Biochemist: A tryptophan sits on a helix near the start of our target, the UPF0102 protein MM35RIKEN_05680 from Bacillota. We have a 68-residue minibinder for it.

The target is: MSRSVGTWGEAQVANYLRQKKFRLVAHSYRCRFGEIDLIAMDGNTLCFVEVKTRSNLSVGLPRDYVTAAKRERIRKTALFYLSEKNLDCPVRFDVAEVYRGADGGVARITYMKNAFEVEAN

The starting binder is: QQEIEEYRPPNYENHPDYEAAKALIEELSEELSEEELEEIVDEITEGMSEELKNLYEQIFYMVIFAKQ

Predicted structure:
Amino acid sequence: MSRSVGTWGEAQVANYLRQKKFRLVAHSYRCRFGEIDLIAMDGNTLCFVEVKTRSNLSVGLPRDYVTAAKRERIRKTALFYLSEKNLDCPVRFDVAEVYRGADGGVARITYMKNAFEVEAN
Amino acid sequence: QQEIEEYRPPNYENHPDYEAAKALIEELSEELSEEELEEIVDEITEGMSEELKNLYEQIFYMVIFAKQ
């Protein structure tokens, strides 16, 4: 997947989150453990958001799941972020799917709050 | 508990002000940091309708994320 398609999808989700009154605090966060596409506050809950861009032709297909390996990298990266920012707040791991329409716009966003849990160990 | 929401945003590229807003934000982004640009976009849009604020915010994110 090209970087431009991924960044387009992330921008669409960032706008969606802002409209839902989330506060975006970081994007494309990277550390030695991995990366997180978007980090946003939903009230007092810090949300780590994985963004997946899909074509409109995939509407109705089984959803992709974040693999166990990806979940572990996200967990380590999220813990590093919390430690580096000295944060002690509720956290959540969300997934956003962005479906690109034939006209190049967004056909649909599917936002999954609490899409997966990770172990704190 | 897992929750799922589906949303269909407007197509901002069809907005009559889209090209002018994009040109302005792109030009400003060449001179300003991400933080400075965000503050100026907030200032420019302060009195605008929610529709126009969303247009400028969408363009802001497209421009900023393209620079990563």
């Amino acid at each position: 997947m090209s970087r431009s398609v991924g960044t387009w999808g992330e921008a669409q989700v960032a706008n969606y989150l802002r409209q839902k009154k989330f506060r975006l605090v970081a994007h494309s966060y990277r550390c030695r453990f991995g990366e997180i596409d978007l980090i946003a506050m939903d009230g007092n809950t810090l949300c780590f958001v994985e963004v997946k861009t899909r074509s409109n032709l995939s509407v109705g297909l089984p959803r992709d799941y974040v693999t166990a390996a990806k979940r572990e990298r996200i967990r380590k990266t999220a813990l590093f972020y919390l430690s580096e920012k000295n944060l002690d707040c509720p956290v959540r791991f969300d997934v956003a799917e962005v479906y690109r329409g034939a006209d190049g716009g967004v056909a649909r966003i599917t936002y999954m709050k609490n899409a997966f849990e990770v172990e704190a160990n | 508990q897992q929750e799922i929401e589906e949303y269909r945003p407007p197509n901002y590229e069809n907005h009559p002000d889209y090209e002018a807003a994009k040109a302005l934000i792109e030009e400003l982004s060449e001179e300003l940091s991400e933080e400075e640009l965000e503050e100026i976009v907030d200032e420019i849009t302060e009195g605008m309708s929610e529709e126009l604020k969303n247009l400028y915010e969408q363009i802001f994110y497209m421009v900023i994320f393209a620079k990563q």

How do they meet?

Structural biologist: The binder's first strand pairs with the target's strand around Ile109 to Lys113, while its third helix lies against the target helix carrying that tryptophan, Trp8. All structures and outcomes here are computed, and no binding has been measured. Each trial makes a replacement in the template, meaning the best binder so far.

Biochemist: Gln58, in the binder's third helix, hydrogen-bonds to the target's Gln12 and Asn15. What would you expect from Q58N?

Structural biologist: Stronger binding, probably, so it enters the template. Asn58 keeps only the bond to Gln12. The shorter amide may fit the space better, but the contacts alone don't explain the gain.

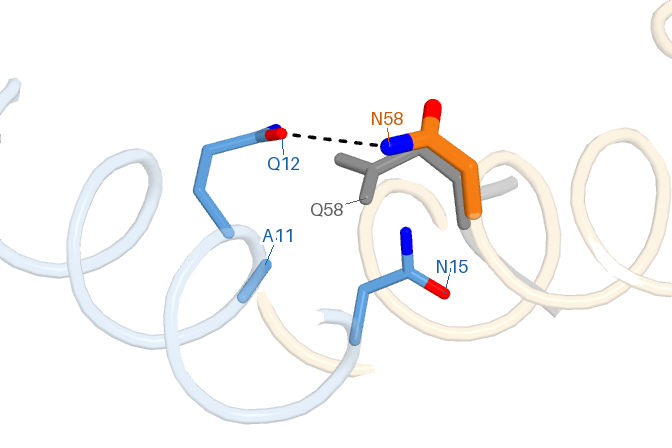
Q58N beside the target's Ala11, Gln12 and Asn15, with the old side chain gray, the new one orange and target residues blue. These views use one predicted model apiece and draw its polar contacts as dashes; the text counts only contacts that most of the models share.

Biochemist: Phe65, on the same helix, nestles among the target's Glu10, Ala11, Ala14, His27 and Leu38. If I'm considering ordering F65A, is it better or worse?

Structural biologist: Far worse; predicted binding drops sharply, and the binder can't be placed reliably. A methyl group presumably leaves empty the largely nonpolar hollow that the ring fills.

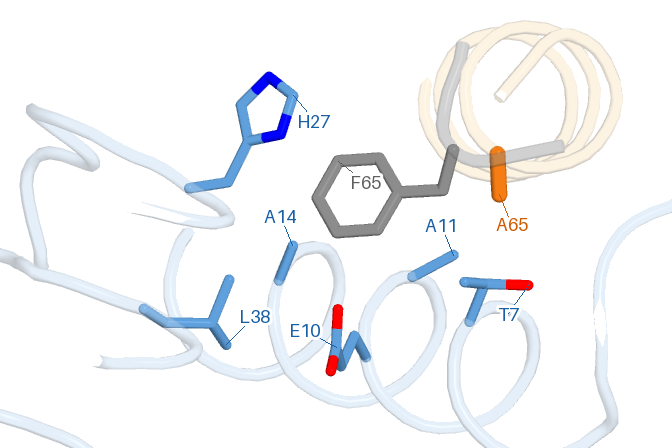
F65A laid onto the template's pose, near the target's Glu10, Ala11, Ala14, His27 and Leu38.

Biochemist: The binder's loop residue Tyr12 hydrogen-bonds to the target's Gln19. Is Y12T better, worse or the same?

Structural biologist: Worse, as modelled, again without a trustworthy pose. Threonine also has a hydroxyl, but probably can't reach as far, and the ring may help support the loop.

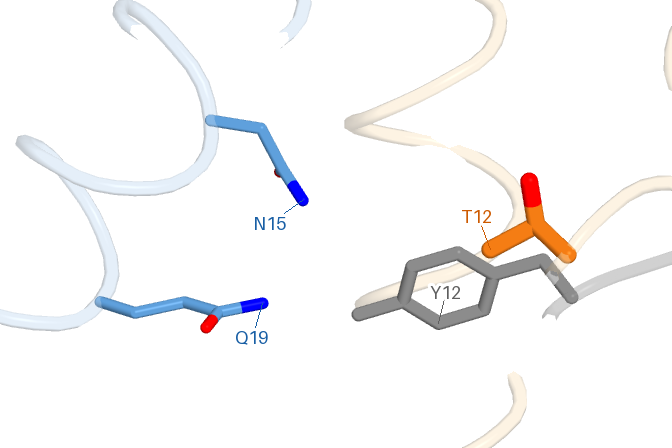
Y12T near the target's Asn15 and Gln19.

Biochemist: Glu34, in the binder's second helix, hydrogen-bonds to the target's His27. What's your best estimate for E34Q?

Structural biologist: It preserves binding, by this estimate, and we keep the template. Gln34 finds no lasting partner, and the binder's Gln68 loses a hydrogen bond to the target's Ser28. Both bonds look dispensable.

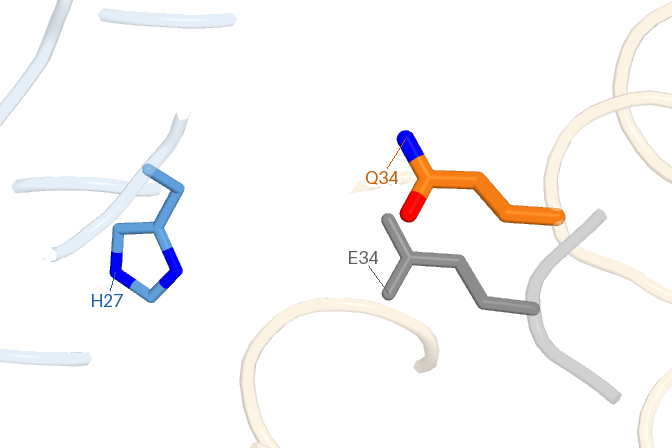
E34Q beside the target's His27.

Biochemist: Glu6, in the binder's strand, now only grazes the target's Arg108, Ile109 and Thr110. Does binding get worse or better with E6V?

Structural biologist: Most likely neither, by prediction. Valine suits strands and rests against Arg108, but brings no evident benefit.

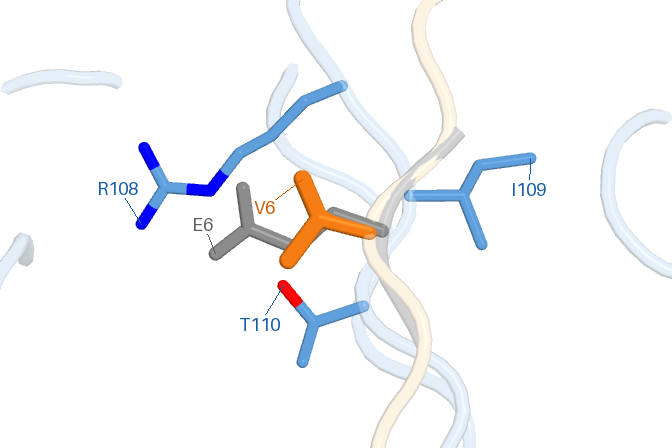
E6V with the target's Arg108, Ile109 and Thr110.

Biochemist: E6D shortens that same loosely engaged glutamate and keeps its charge. Does it bind more tightly?

Structural biologist: No, about as tightly in the model. Asp6 forms a salt bridge with the target's Arg108 and a hydrogen bond to Thr110, while the binder's Tyr61 loses touch with the target's Leu24. New polar bonds may do little more than replace bonds to water. Glu6 stays.

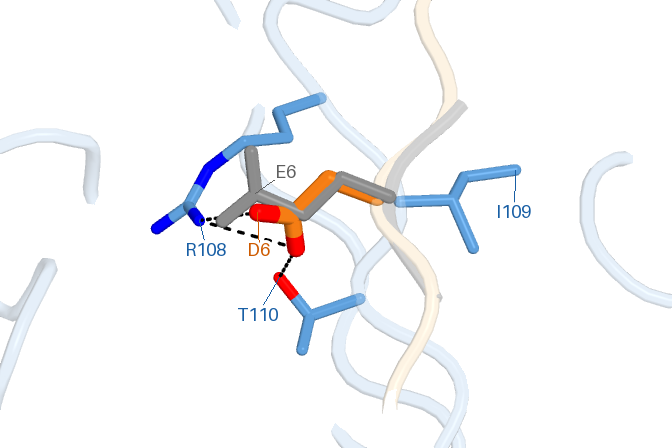
E6D with the target's Arg108, Ile109 and Thr110.

Biochemist: Back to Glu34 and its bond to the target's His27. What would you expect from E34N?

Structural biologist: Expect roughly unchanged binding. As with glutamine, that bond disappears, along with the one from the binder's Gln68 to the target's Ser28. The acid seems unnecessary, though the template retains it.

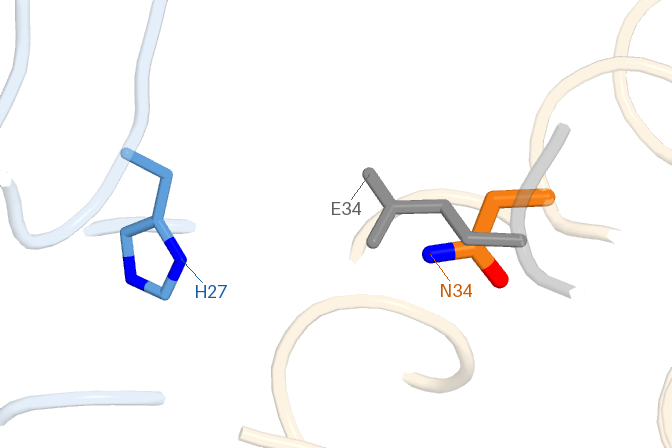
E34N beside the target's His27.

Biochemist: Gln1, at the binder's tip, brushes the target's Lys113, Asn114 and Glu117. Would Q1L be a better or worse one to order?

Structural biologist: Neither; predicted binding is about the same, so Gln1 remains. Leu1 hydrogen-bonds to Asn114 through its backbone, which needs no leucine side chain.

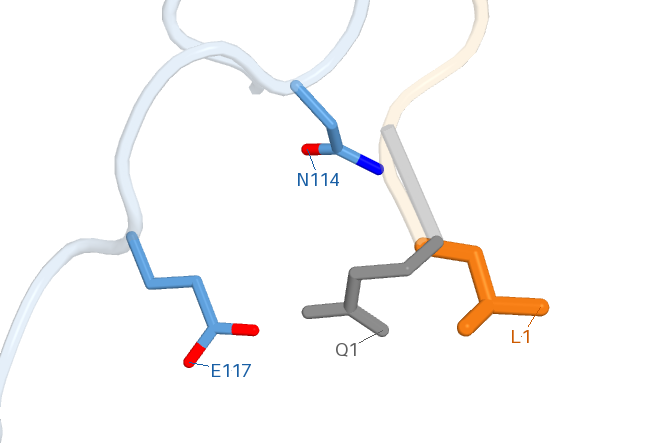
Q1L near the target's Asn114 and Glu117.

Biochemist: Pro9, just past the binder's strand, leans on the target's Val106. Is P9M better, worse or the same?

Structural biologist: Better, by prediction, and it joins Q58N in the template. Met9 lies against Gln12 and Asn15 on the target's helix. Its long, flexible side chain probably covers surface that proline can't reach.

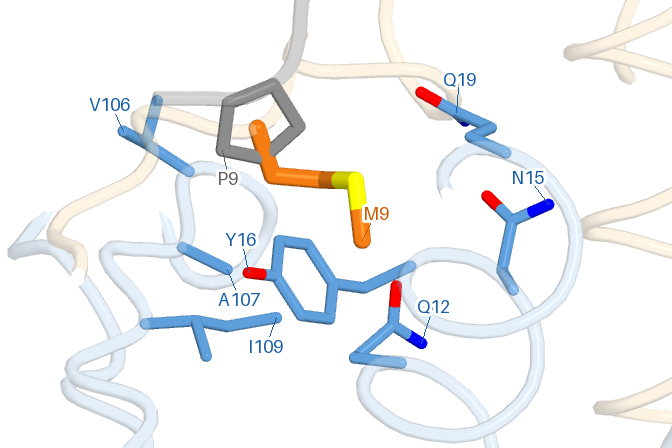
P9M among the target's Gln12, Asn15, Val106, Ala107 and Ile109.

Biochemist: Phe65 still occupies the hollow lined by the target's Glu10, Ala11, Ala14, His27 and Leu38. Does F65L strengthen, weaken or preserve binding?

Structural biologist: Weakens it, by this estimate. Leucine reaches Glu10, Ala11 and His27 but misses Ala14 and Leu38. Together with alanine's larger loss, that suggests the hollow needs something as big as the ring. Phe65 stays.

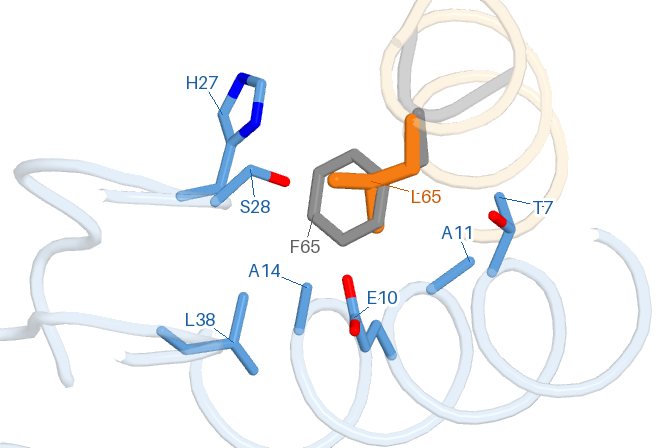
F65L among the target's Glu10, Ala11, Ala14, His27 and Leu38.

Biochemist: The binder's Asn58 hydrogen-bonds to the target's Gln12. With Met9 present, does binding get worse or better with N58Q?

Structural biologist: Worse, most likely. The modelled glutamine only skims Gln12 and Asn15, and the binder's Asn11 loses its hydrogen bond to the target's Asp103. The shorter amide is preferred with either proline or methionine at position 9, so we keep it.

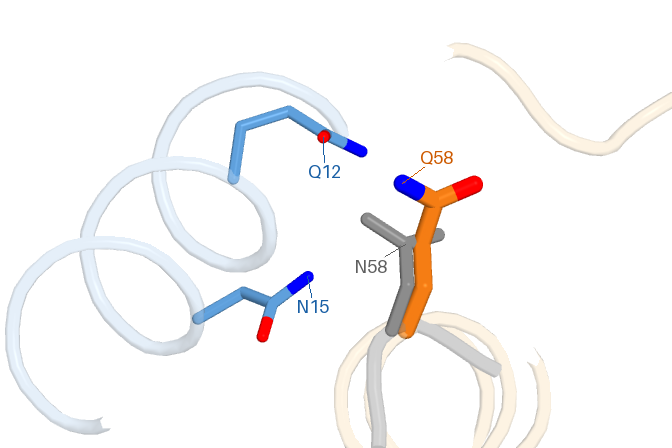
N58Q beside the target's Gln12 and Asn15.

Biochemist: Ile4, in the binder's strand, sits against the target's Met112. Does I4S bind more tightly?

Structural biologist: No, less tightly, according to the prediction. Serine still touches Met112, but a small polar side chain probably buries less of that greasy residue.

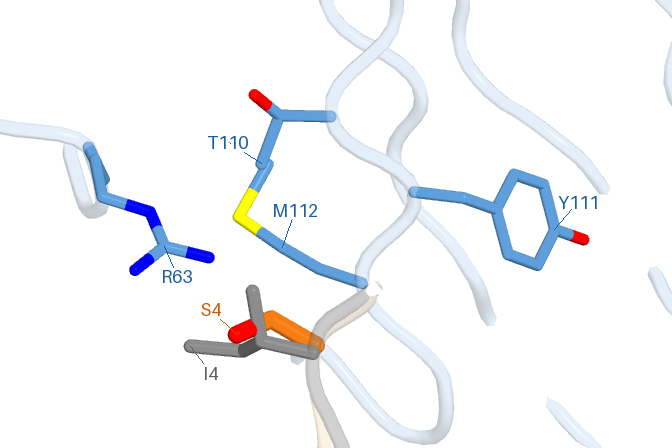
I4S near the target's Arg63, Thr110, Tyr111 and Met112.

Biochemist: And what would you expect from I4H, at the same contact with the target's Met112?

Structural biologist: Expect weaker binding, likely. Histidine also touches Met112, so bulk alone seems insufficient. Isoleucine is nonpolar and branched in a way that favors strands; either property could matter, and it stays.

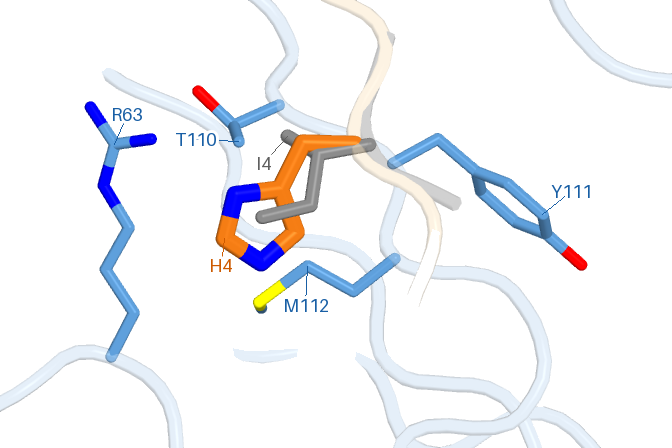
I4H near the target's Arg63, Thr110, Tyr111 and Met112.

Biochemist: Glu13, in the binder's loop, hardly reaches the target's Gly104. Would E13Y be a better or worse order?

Structural biologist: Worse; predicted binding drops, and Glu13 remains. Tyr13 hydrogen-bonds to the target's Trp8 and lies against Gly104 and Gly105, while the binder's Asn11 loses contact with Gly105. The ring might disturb how the loops meet, but the contacts give no clear explanation.

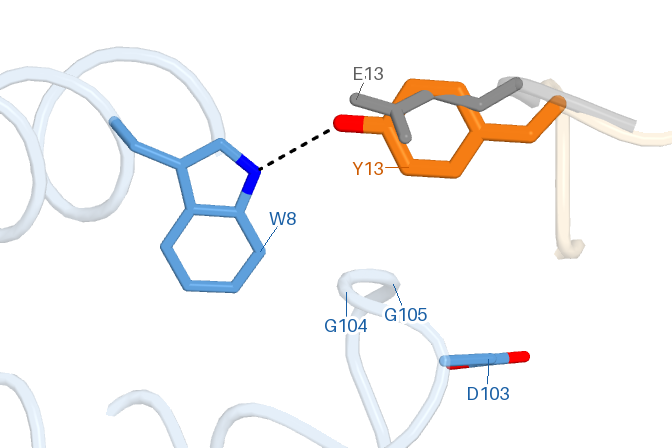
E13Y with the target's Trp8, Asp103, Gly104 and Gly105.

Biochemist: The binder's Gln2 rests on the target's Ala115 and hydrogen-bonds to its backbone. Is Q2S better, worse or the same?

Structural biologist: The same, as computed, so the template stands. Ser2 instead touches the target's Met112 and hydrogen-bonds to Arg63 and the backbone of Asn114. This end of the binder seems able to swap partners at little cost.

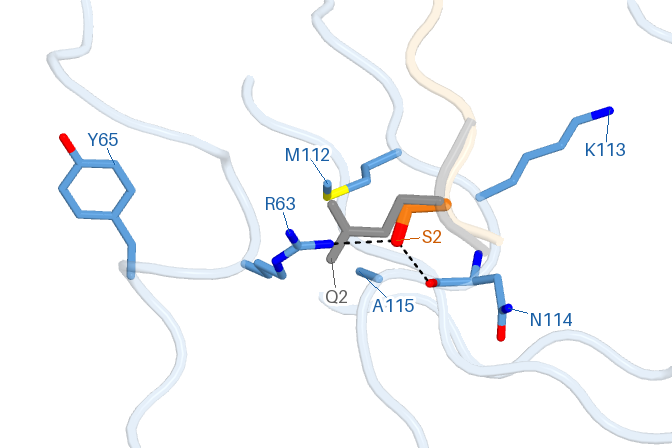
Q2S near the target's Arg63, Met112, Asn114 and Ala115.

Biochemist: Glu57, in the binder's third helix, lies against the target's Arg18 and forms a salt bridge with it. What's your best estimate for E57F?

Structural biologist: It strengthens binding greatly, by this estimate, and goes into the template. Phe57 gives up the salt bridge but still lies against Arg18. An aromatic ring can cover arginine's hydrocarbon stem and attract its positive charge, which may be worth more than an ion pair competing with water. Other shifts may contribute: the binder's Met9 gains contact with the target's Trp8 and Ile109, and the binder's Asn54 gains a backbone hydrogen bond with the target's Asn15.

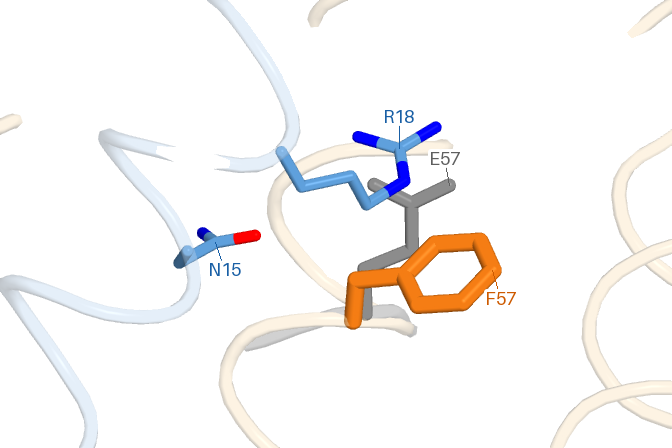
E57F beside the target's Asn15 and Arg18.

Biochemist: In this template, Gln1 just skirts the target's Lys113 and Asn114. Does binding get worse or better with Q1L now?

Structural biologist: Most likely neither, the model says. Leu1 makes no persistent contact, consistent with a loose chain end, so Gln1 stays.

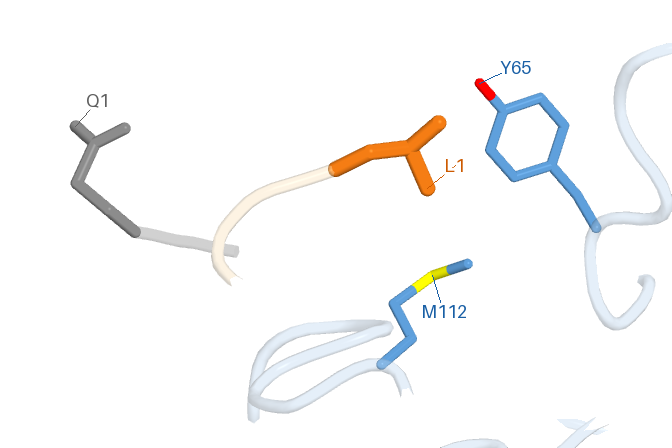
Q1L near the target's Tyr65 and Met112, with the old binder laid onto the new pose.

Biochemist: Which design is best overall?

Structural biologist: The one carrying P9M/E57F/Q58N, predicted to bind far better than the start, with a confidently modelled interface.

Its sequence is: QQEIEEYRMPNYENHPDYEAAKALIEELSEELSEEELEEIVDEITEGMSEELKNLYFNIFYMVIFAKQ

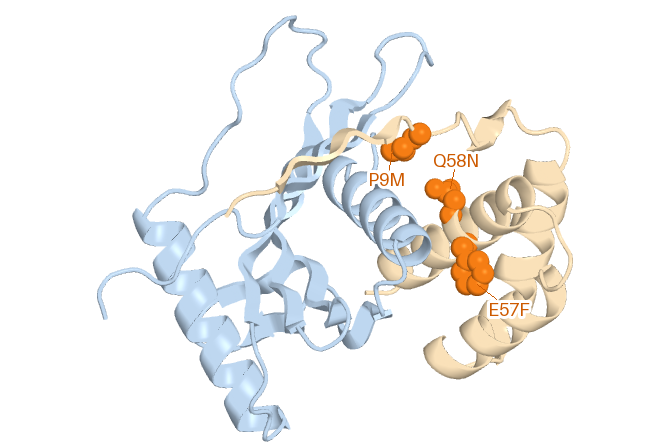
The final complex, with the target pale blue, the binder pale orange and the side chains that differ from the start as orange spheres.

Biochemist: So what does this target want from a binder?

Structural biologist: The predictions favor a paired strand and a closely fitted helix. The binder's Glu3, Glu5 and Tyr7 make backbone bonds to the target's Lys113, Tyr111 and Ile109, and its Tyr61 and Met62 cover the target's helix, though none of these binder residues is varied here.

Among the binder positions tested, the predictions favor phenylalanine at 65 to fill the hollow by the target's Ala14 and Leu38, an aromatic ring at 57 against Arg18, and the short amide at 58 facing Gln12. They also favor nonpolar isoleucine at 4 on Met112, tyrosine at 12, and methionine at 9, which in the final model spans the target's Trp8, Gln12 and Ile109.

Positions 1, 2, 6 and 34 tolerate the replacements tried. The predictions argue against shrinking 65, putting serine or histidine at 4, lengthening 58 to glutamine, or using threonine at 12 or tyrosine at 13. An extra hydrogen bond or salt bridge is not enough by itself; the predictions mostly favor side chains that fit and cover the target's surface.